The site on this anti-sigma factor from Actinospica is mostly helical and mixes nonpolar side chains with acidic ones. A binder has to cover the former without stripping water from the latter and leaving them unpartnered. Here the binder is a 113-residue nanobody. All structures and outcomes below are computed, and none has been tested experimentally.

Target sequence: MAELTVLADKDYLPLARISAMQVAALLQLPLPQVADLRLAVDEACTTFLVAAPGRSVEPAAVSGGRLYLCYDRYPDHLLVTVRGAAPAMWPAQDELGWEMLQAVAASVGTEVADGIGTLTFIEPLEP

Starting nanobody: DVQLVESGGGLVQPGGSLRLSCAASESSSNFDYNAWYRQGPGEQRELVAVILASGKIRYADSVKGRFTISRDNAKNMVYLLMSNLRPEDTAVYYCNRDPGGPWGQGTQVTVSS

Structure prediction before any mutation:
């Protein structure tokens, strides 16, 4: 339904937030649910921006360059996918952002393949 | 831009109750969540309870059935009613409405004989 690429940098997260709000508006979600989706996307993207402990590289500059966001509409849900270079020990499940993501989103999944992290979650859609 | 002030903490015996309050300045917009966190001695801050913009409520497993989060939108207040308190609930409690916002001073809750 929609795709975007932003630099993996905190200064570009507002674009990801706007994309979530616009996609939710296109689906005619109630305004409170728009806010929940925005929060979920914000927290999901932020998991890729955590500095890797014990690495010799500059953490903020090295987090993989770009985040790829994909929104796929299905009859009963929206699937949201965030992909990027996975920080070491990703996702950091003891961080407050991870706890908030688990509180706001449904069906959160993570996978790492060849240093690329993929985070997915769903937004239920009701008739 | 929103200032949050926690209050209502204190010293209480095990099994006791307290109600924490979070006062916010007048709001502009919002589809904000309302959350309570706590940090015990030598521990990391953890999420205790949240009311999402949608109205969904979530609790940490350690407090389910004992704590109740609520809000009064007319007064711009959020509450945490804590019942059947245990020594392990001893912590500084913080409220938060914005993921990136600064933290307030918090309110100390001490559960001890």
């Amino acid at each position: 339904m929609a795709e975007l690429t932003v630099l993996a940098d905190k200064d570009y997260l507002p674009l990801a937030r706007i994309s979530a709000m616009q996609v939710a508006a296109l689906l005619q979600l109630p305004l409170p649910q728009v806010a929940d989706l925005r929060l979920a996307v914000d927290e999901a993207c932020t998991t890729f921006l955590v500095a890797a402990p014990g690495r010799s590289v500059e953490p903020a500059a090295v987090s993989g360059g770009r985040l790829y966001l994909c929104y796929d509409r299905y009859p009963d849900h929206l699937l949201v996918t965030v992909r990027g270079a996975a920080p070491a020990m990703w996702p950091a499940q003891d961080e407050l952002g991870w706890e908030m993501l688990q509180a706001v989103a449904a069906s959160v999944g993570t996978e790492v393949a060849d240093g690329i992290g993929t985070l997915t979650f769903i937004e239920p859609l009701e008739p | 831009d929103v200032q949050l002030v926690e209050s209502g903490g204190g010293l209480v015996q095990p099994g006791g109750s307290l109600r924490l309050s979070c006062a916010a300045s007048e709001s502009s917009s919002n589809f904000d969540y309302n959350a309570w966190y706590r940090q015990g001695p030598g521990e990391q801050r953890e999420l205790v309870a949240v009311i999402l913009a949608s109205g969904k409520i979530r609790y940490a497993d350690s407090v389910k059935g004992r704590f109740t989060i609520s809000r009064d939108n007319a007064k711009n207040m959020v509450y945490l009613l804590m019942s059947n308190l245990r020594p392990e609930d001893t912590a500084v409690y913080y409220c938060n409405r914005d993921p990136g916002g600064p933290w307030g001073q918090g309110t100390q809750v001490t559960v001890s004989s």

Numbering runs sequentially along each chain and follows no antibody scheme. Replacements are always in the nanobody, and each variant is compared with the parent sequence, meaning the best design so far.

The first variant is Ser54→Tyr, in CDR2, where the serine hydrogen-bonds to target Asp36. The result is a large predicted loss, with no reliable binding mode. A rigid ring may fit poorly where the small hydroxyl reaches the carboxylate.

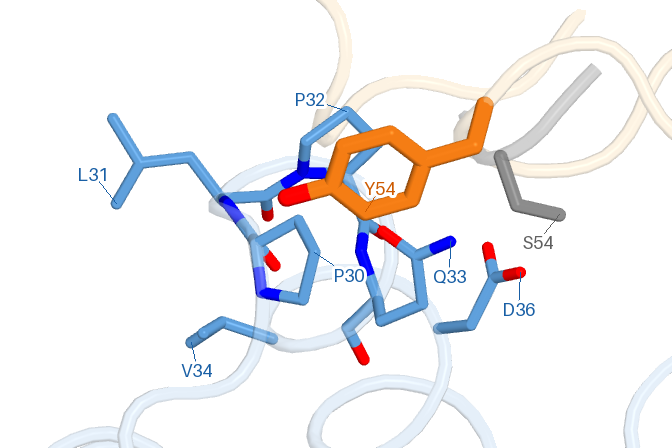
Ser54→Tyr overlaid on the parent pose near target Pro32 and Asp36, with the old side chain gray, the new one orange and target residues blue. Each close-up shows one of several predicted models, with close polar atoms joined by dashes; the text follows the consensus of the predictions, so the two can differ.

Arg58→Lys changes a CDR2 residue that rests on target Ala103 and hydrogen-bonds to its backbone. The replacement is predicted to be neutral and is not kept. Lysine retains the packing without the hydrogen bond, suggesting that this bond adds little.

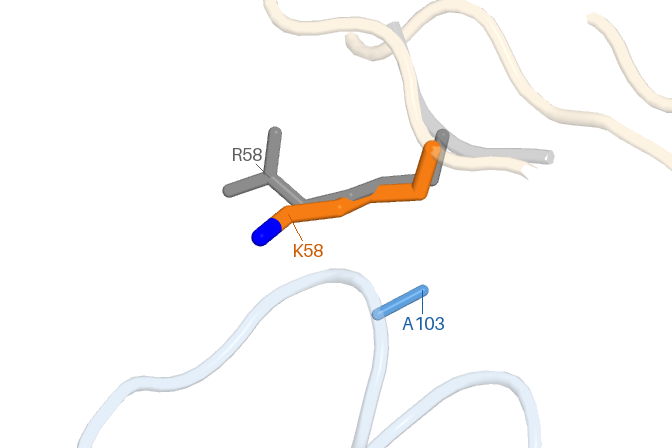
Arg58→Lys beside target Ala103.

Ala53→Val alters a CDR2 residue that lies against target Pro32 and makes a backbone hydrogen bond to target Asp36. Predicted affinity decreases sharply, and the complex cannot be modelled with confidence. There is probably too little room for a branched side chain.

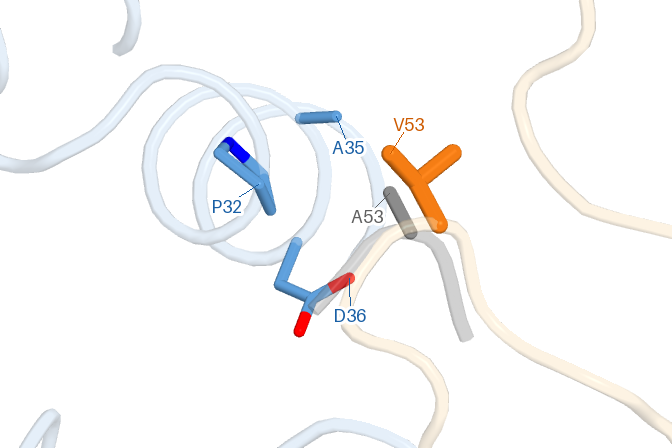
Ala53→Val with target Pro32, Ala35 and Asp36.

Ala53→Gln replaces the same alanine, with its contacts to target Pro32 and Asp36. Predicted affinity is lower. Glutamine gives up both and leans on target Ala35, while binder Phe31 leaves target Leu31 and binder Asp32 meets target Leu39. The flexible chain seems to find room only by disturbing its surroundings.

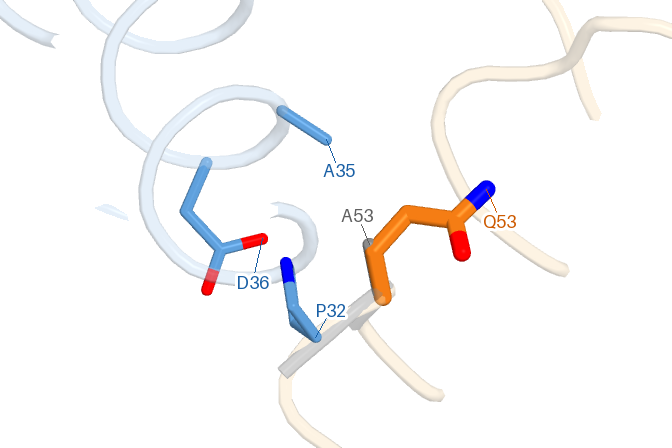
Ala53→Gln with target Pro32, Ala35 and Asp36.

Next comes Phe31→Asn + Ala35→Ser + Val50→Trp + Ser54→Met. In the parent sequence, Phe31 contacts target Leu31, Ala35 grazes target Met100, Val50 sits against that methionine, and Ser54 bonds to target Asp36. The set is predicted to be deleterious. The pose moves, with binder Trp50 spreading over target Glu99, Met100 and Ala103, and binder Met54 over target Pro32, Gln33 and Asp36. Binder Leu47 and Arg58 lose their hydrogen bonds, so the added bulk may displace a better arrangement.

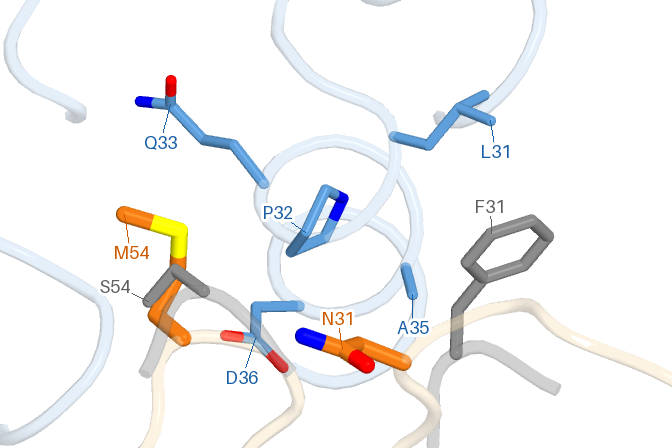
Ser54→Met and Phe31→Asn near target Leu31, Pro32, Gln33 and Asp36.

Phe31→Glu + Ser54→Arg + Lys56→Arg + Arg58→Trp replaces residues touching target Leu31, Asp36 and Ala103, along with a lysine that has no steady partner. Predicted affinity increases, and this becomes the parent sequence. Binder Arg54 forms salt bridges with target Asp36 and Glu123, lies against target Pro32, and hydrogen-bonds to the backbone of target Val104. Binder Trp58 covers target Ala103, whereas binder Glu31 and Arg56 make only glancing contacts. Pairing the acids is a plausible explanation, although no replacement is tested alone.

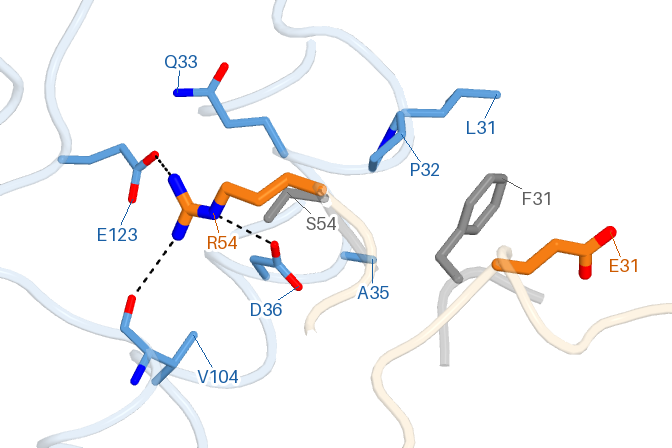
Ser54→Arg and Phe31→Glu near target Leu31, Pro32, Asp36, Val104 and Glu123.

In Ala35→Val + Arg54→Tyr + Arg56→Phe + Pro99→Leu, Arg54 is the residue bridging target Asp36 and Glu123. Binder Ala35 skims target Met100, Arg56 skims target Ala103 and Val104, and Pro99 has no lasting contact. This variant is expected to reduce affinity greatly and yields no dependable pose. Tyrosine cannot form the salt bridges and has already fared badly at position 54, though the other changes may contribute.

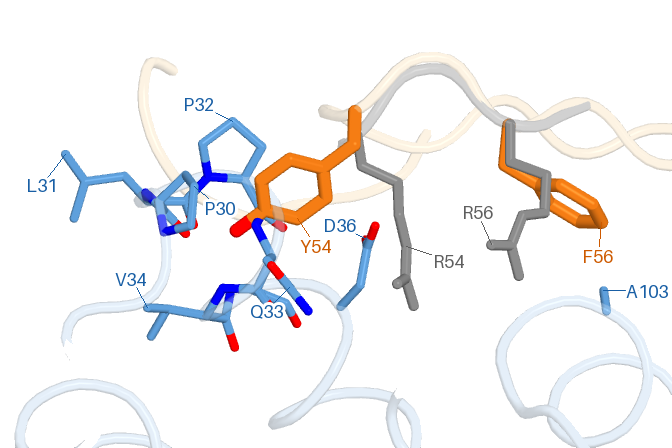
Arg54→Tyr and Arg56→Phe overlaid on the parent pose near target Pro32, Asp36 and Ala103.

Glu31→Tyr + Asp32→Gly + Arg54→Ser + Trp58→Lys changes the residues that respectively brush target Ala35, pair with target Arg38, bridge target Asp36 and Glu123, and cover target Ala103. The outcome is a predicted loss. Binder Ser54 still hydrogen-bonds to target Asp36 and binder Lys58 still reaches target Ala103, but the salt bridges from positions 32 and 54 are gone, which likely matters.

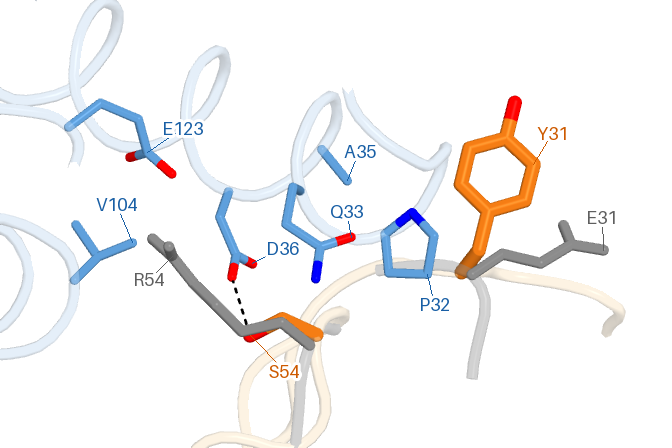
Arg54→Ser and Glu31→Tyr near target Pro32, Ala35, Asp36 and Glu123.

Leu52→Phe + Arg54→Asn + Trp58→Ser falls entirely within CDR2. Leu52 nestles against target Asp36 and Val104, Arg54 pairs with the two acids, and Trp58 rests on target Ala103. Predicted affinity is much lower, with no well-defined complex. Lost charge, lost surface and crowding by the phenyl ring could each be responsible.

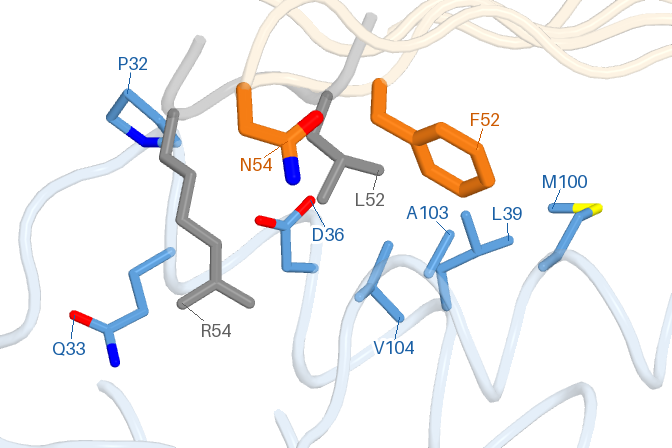
Leu52→Phe and Arg54→Asn near target Asp36, Met100, Ala103 and Val104.

Asp32→Met + Tyr33→Arg + Ala53→Leu + Pro99→Gln involves the partners of target Arg38 (Asp32), Leu39 and Met100 (Tyr33), and Pro32 and Asp36 (Ala53), plus the unengaged proline. The combination is predicted to be strongly deleterious, and the nanobody's placement becomes uncertain. It enlarges position 53 and puts a charge beside nonpolar residues, either of which might suffice.

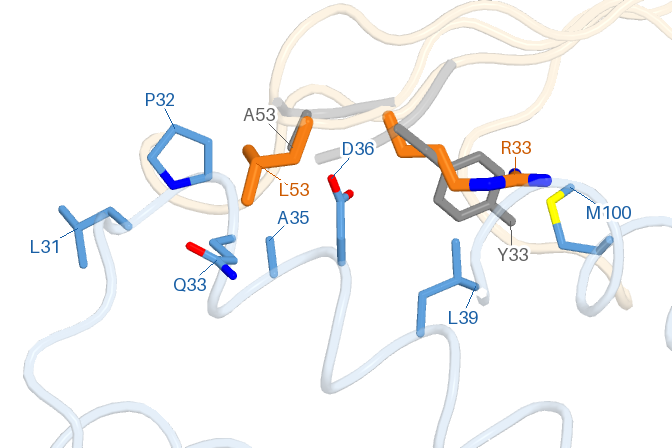
Tyr33→Arg and Ala53→Leu overlaid on the parent pose near target Pro32, Asp36, Leu39 and Met100.

Pro99→Arg changes a CDR3 residue with no consistent target contact. It gives a predicted gain and is carried forward. The arginine forms a salt bridge with target Glu43 and lies along target Leu96 and Gly97. Its nonpolar stem and charged tip appear to suit this mixed surface, even though binder Asp32 lets go of target Arg38 and binder Trp103 leaves target Leu96.

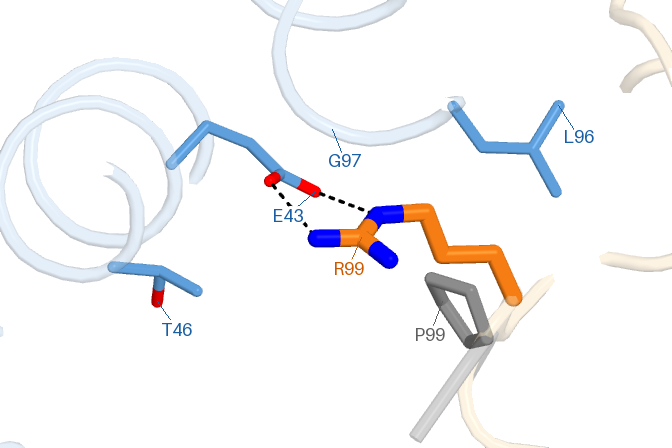
Pro99→Arg with target Glu43, Thr46, Leu96 and Gly97.

With Tyr33→Asn + Arg54→Ser + Arg56→Thr, the outgoing tyrosine covers target Leu39 and Met100, Arg54 pairs with target Asp36 and Glu123, and Arg56 lightly touches target Ala103 through Ala105. Predicted affinity decreases steeply, and no convincing pose emerges. Serine at position 54 supports a pose in earlier designs, so the other replacements probably share the cost.

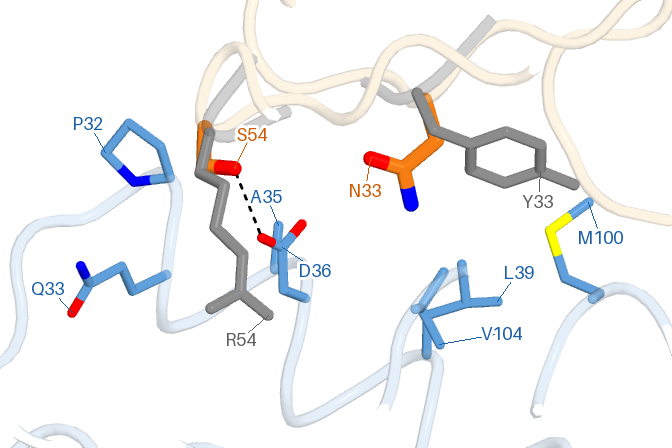
Arg54→Ser and Tyr33→Asn near target Asp36, Leu39 and Met100.

Asn34→Asp + Asp98→Thr + Gly100→Trp replaces residues that have no stable contact with the target. The variant is expected to enhance affinity and becomes the parent sequence. Of the new residues, only Trp100 reaches the target, just brushing Thr46. Elsewhere, binder Tyr37 gains target Met100 while binder Val50 loses it, binder Leu52 leaves target Asp36, and binder Glu46 approaches the like-charged target Glu99. These contacts do not explain the result.

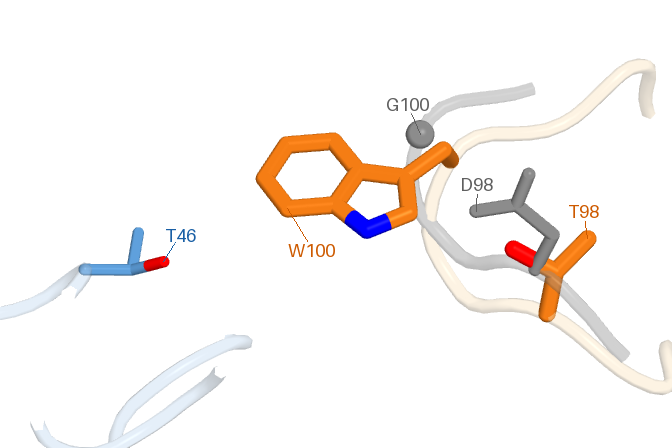
Gly100→Trp and Asp98→Thr, shown with target Thr46.

Ala53→Asp returns to the alanine beside target Pro32 and Asp36. A large predicted loss follows, without a trustworthy pose. Aspartate presumably adds charge repulsion from target Asp36 to the problem of limited space.

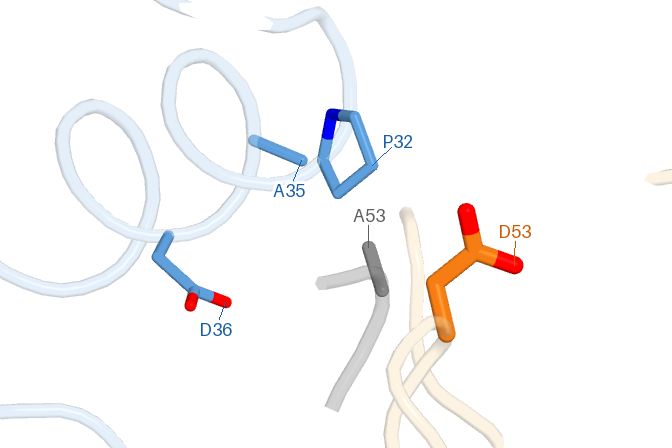
Ala53→Asp with target Pro32, Ala35 and Asp36.

In Asn30→Gly + Tyr33→Asn + Leu52→Lys + Arg56→Glu, the old residues contact target Pro32 (Asn30), Leu39 and Met100 (Tyr33), and Val104 (Leu52), while Arg56 now hydrogen-bonds to the backbone of target Ala103 and Val104. Predicted affinity is far lower. Binder Lys52 and Arg99 gain salt bridges to target Asp36 and Asp94, respectively. However, binder Asn33 misses target Met100, Glu56 disengages, and Arg54 loses its backbone bond to target Asp36. New ion pairs apparently cannot make up for the lost packing and hydrogen bonds.

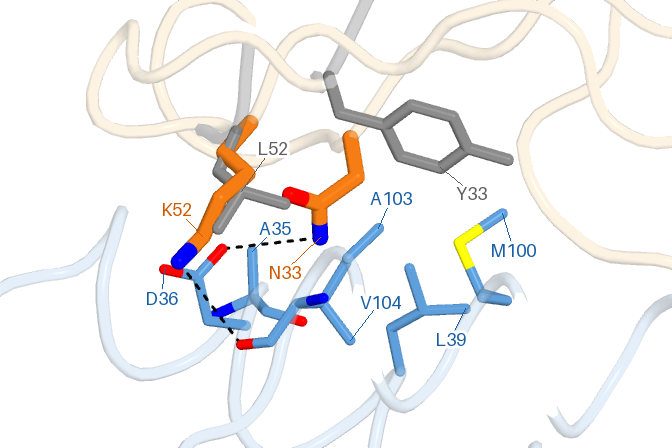
Leu52→Lys and Tyr33→Asn near target Asp36, Leu39, Met100 and Val104.

Ala53→Ile + Arg54→Leu + Arg99→Ser changes the alanine against target Pro32 and the arginines paired with target Asp36, Glu123 and Glu43. It is expected to reduce affinity severely, and no credible complex is found. Those acids lose their positive partners while position 53 takes on a branched chain, and both effects are likely unfavorable.

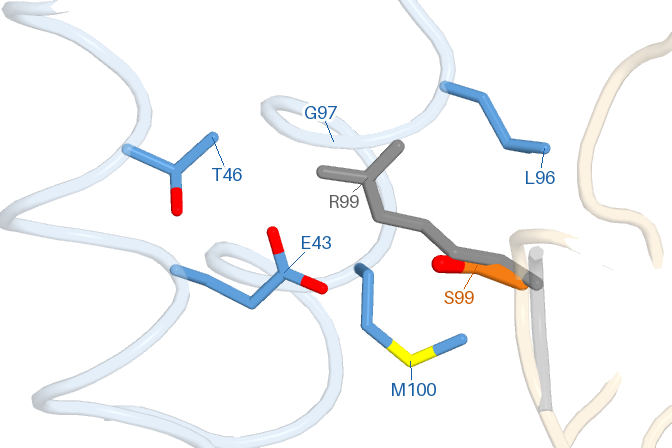
Arg99→Ser overlaid on the parent pose near target Glu43, Leu96, Gly97 and Met100.

Asn30→Ala + Ala53→Arg + Arg56→Val replaces the residues on target Pro32 and the arginine bonded to the backbone of target Ala103 and Val104. The predicted loss is large, and the binding mode is unresolved. Valine's side chain cannot make those bonds, and even a positive residue may be too big for position 53.

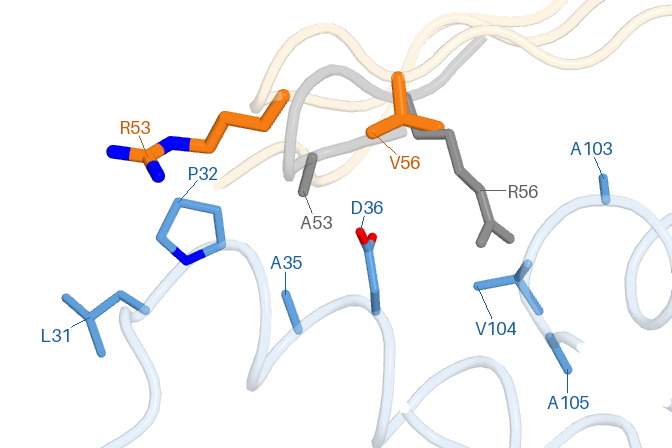
Ala53→Arg and Arg56→Val overlaid on the parent pose near target Pro32, Asp36, Ala103 and Val104.

Asn30→Asp changes a CDR1 residue resting on target Pro32. Predicted affinity is essentially unchanged, so the parent sequence stays. Aspartate only grazes the proline, which suggests that this contact is of minor importance.

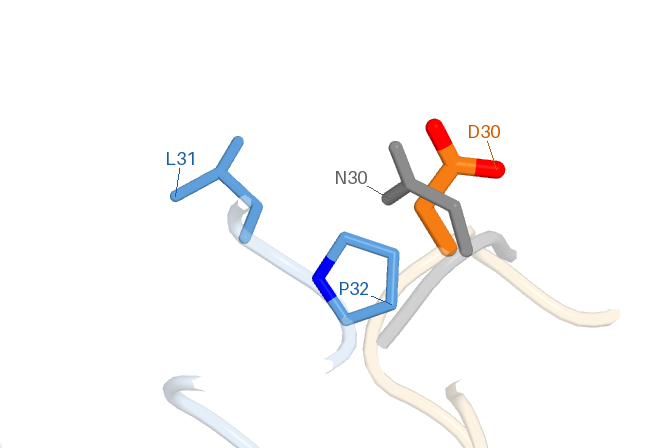
Asn30→Asp with target Leu31 and Pro32.

Arg54→Phe + Trp58→Gly + Arg99→Tyr replaces the arginines serving target Asp36, Glu123 and Glu43, and the tryptophan over target Ala103. Predicted affinity falls a long way, leaving no reliable pose. Neutral rings cannot supply the salt bridges and glycine offers no side chain for packing, though their separate costs are unknown.

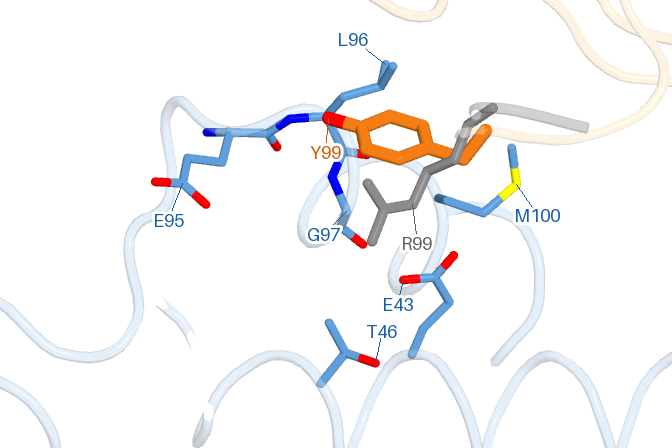
Arg99→Tyr overlaid on the parent pose near target Glu43, Leu96, Gly97 and Met100.

The best design overall carries Phe31→Glu + Asn34→Asp + Ser54→Arg + Lys56→Arg + Arg58→Trp + Asp98→Thr + Pro99→Arg + Gly100→Trp. Its interface is confidently modelled, and its predicted affinity is far higher than that of the starting nanobody.

Final nanobody: DVQLVESGGGLVQPGGSLRLSCAASESSSNEDYDAWYRQGPGEQRELVAVILARGRIWYADSVKGRFTISRDNAKNMVYLLMSNLRPEDTAVYYCNRTRWGPWGQGTQVTVSS

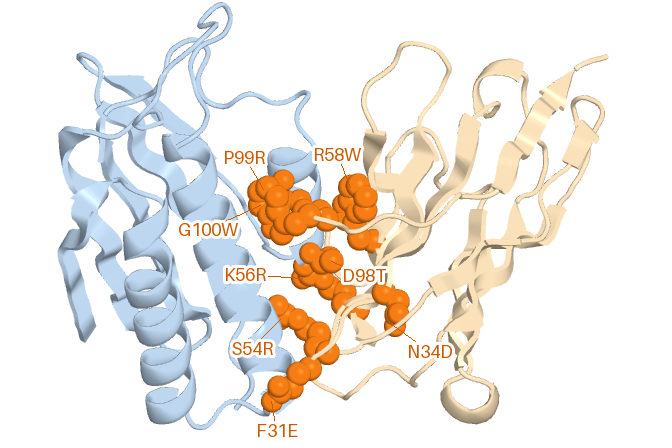
The whole final complex, with the target pale blue, the binder pale orange and side chains that differ from the start as orange spheres.

Against this target, the predictions favor long, positive side chains placed where they can reach the acids. Binder Arg54 serves target Asp36 and Glu123, and binder Arg99 serves target Glu43, the latter being the only predicted gain traced to a single replacement. Binder Arg56 adds hydrogen bonds to the target backbone at Ala103 and Val104.

They also favor keeping the nonpolar surface covered. Binder Tyr33 lies on target Leu39 and Met100, framework residues Tyr37 and Leu47 cover the area of target Leu96 and Met100, and binder Val50, Leu52 and Trp58 meet target Ala103 and Val104. Most of this evidence comes from combined replacements or from contacts alone. Binder position 53 is best left as alanine, close against target Pro32 and Asp36.

The changes to avoid are a larger residue at binder position 53, an aromatic ring at 54, removal of the acid-pairing arginines and, less certainly, trading Tyr33 for asparagine or arginine.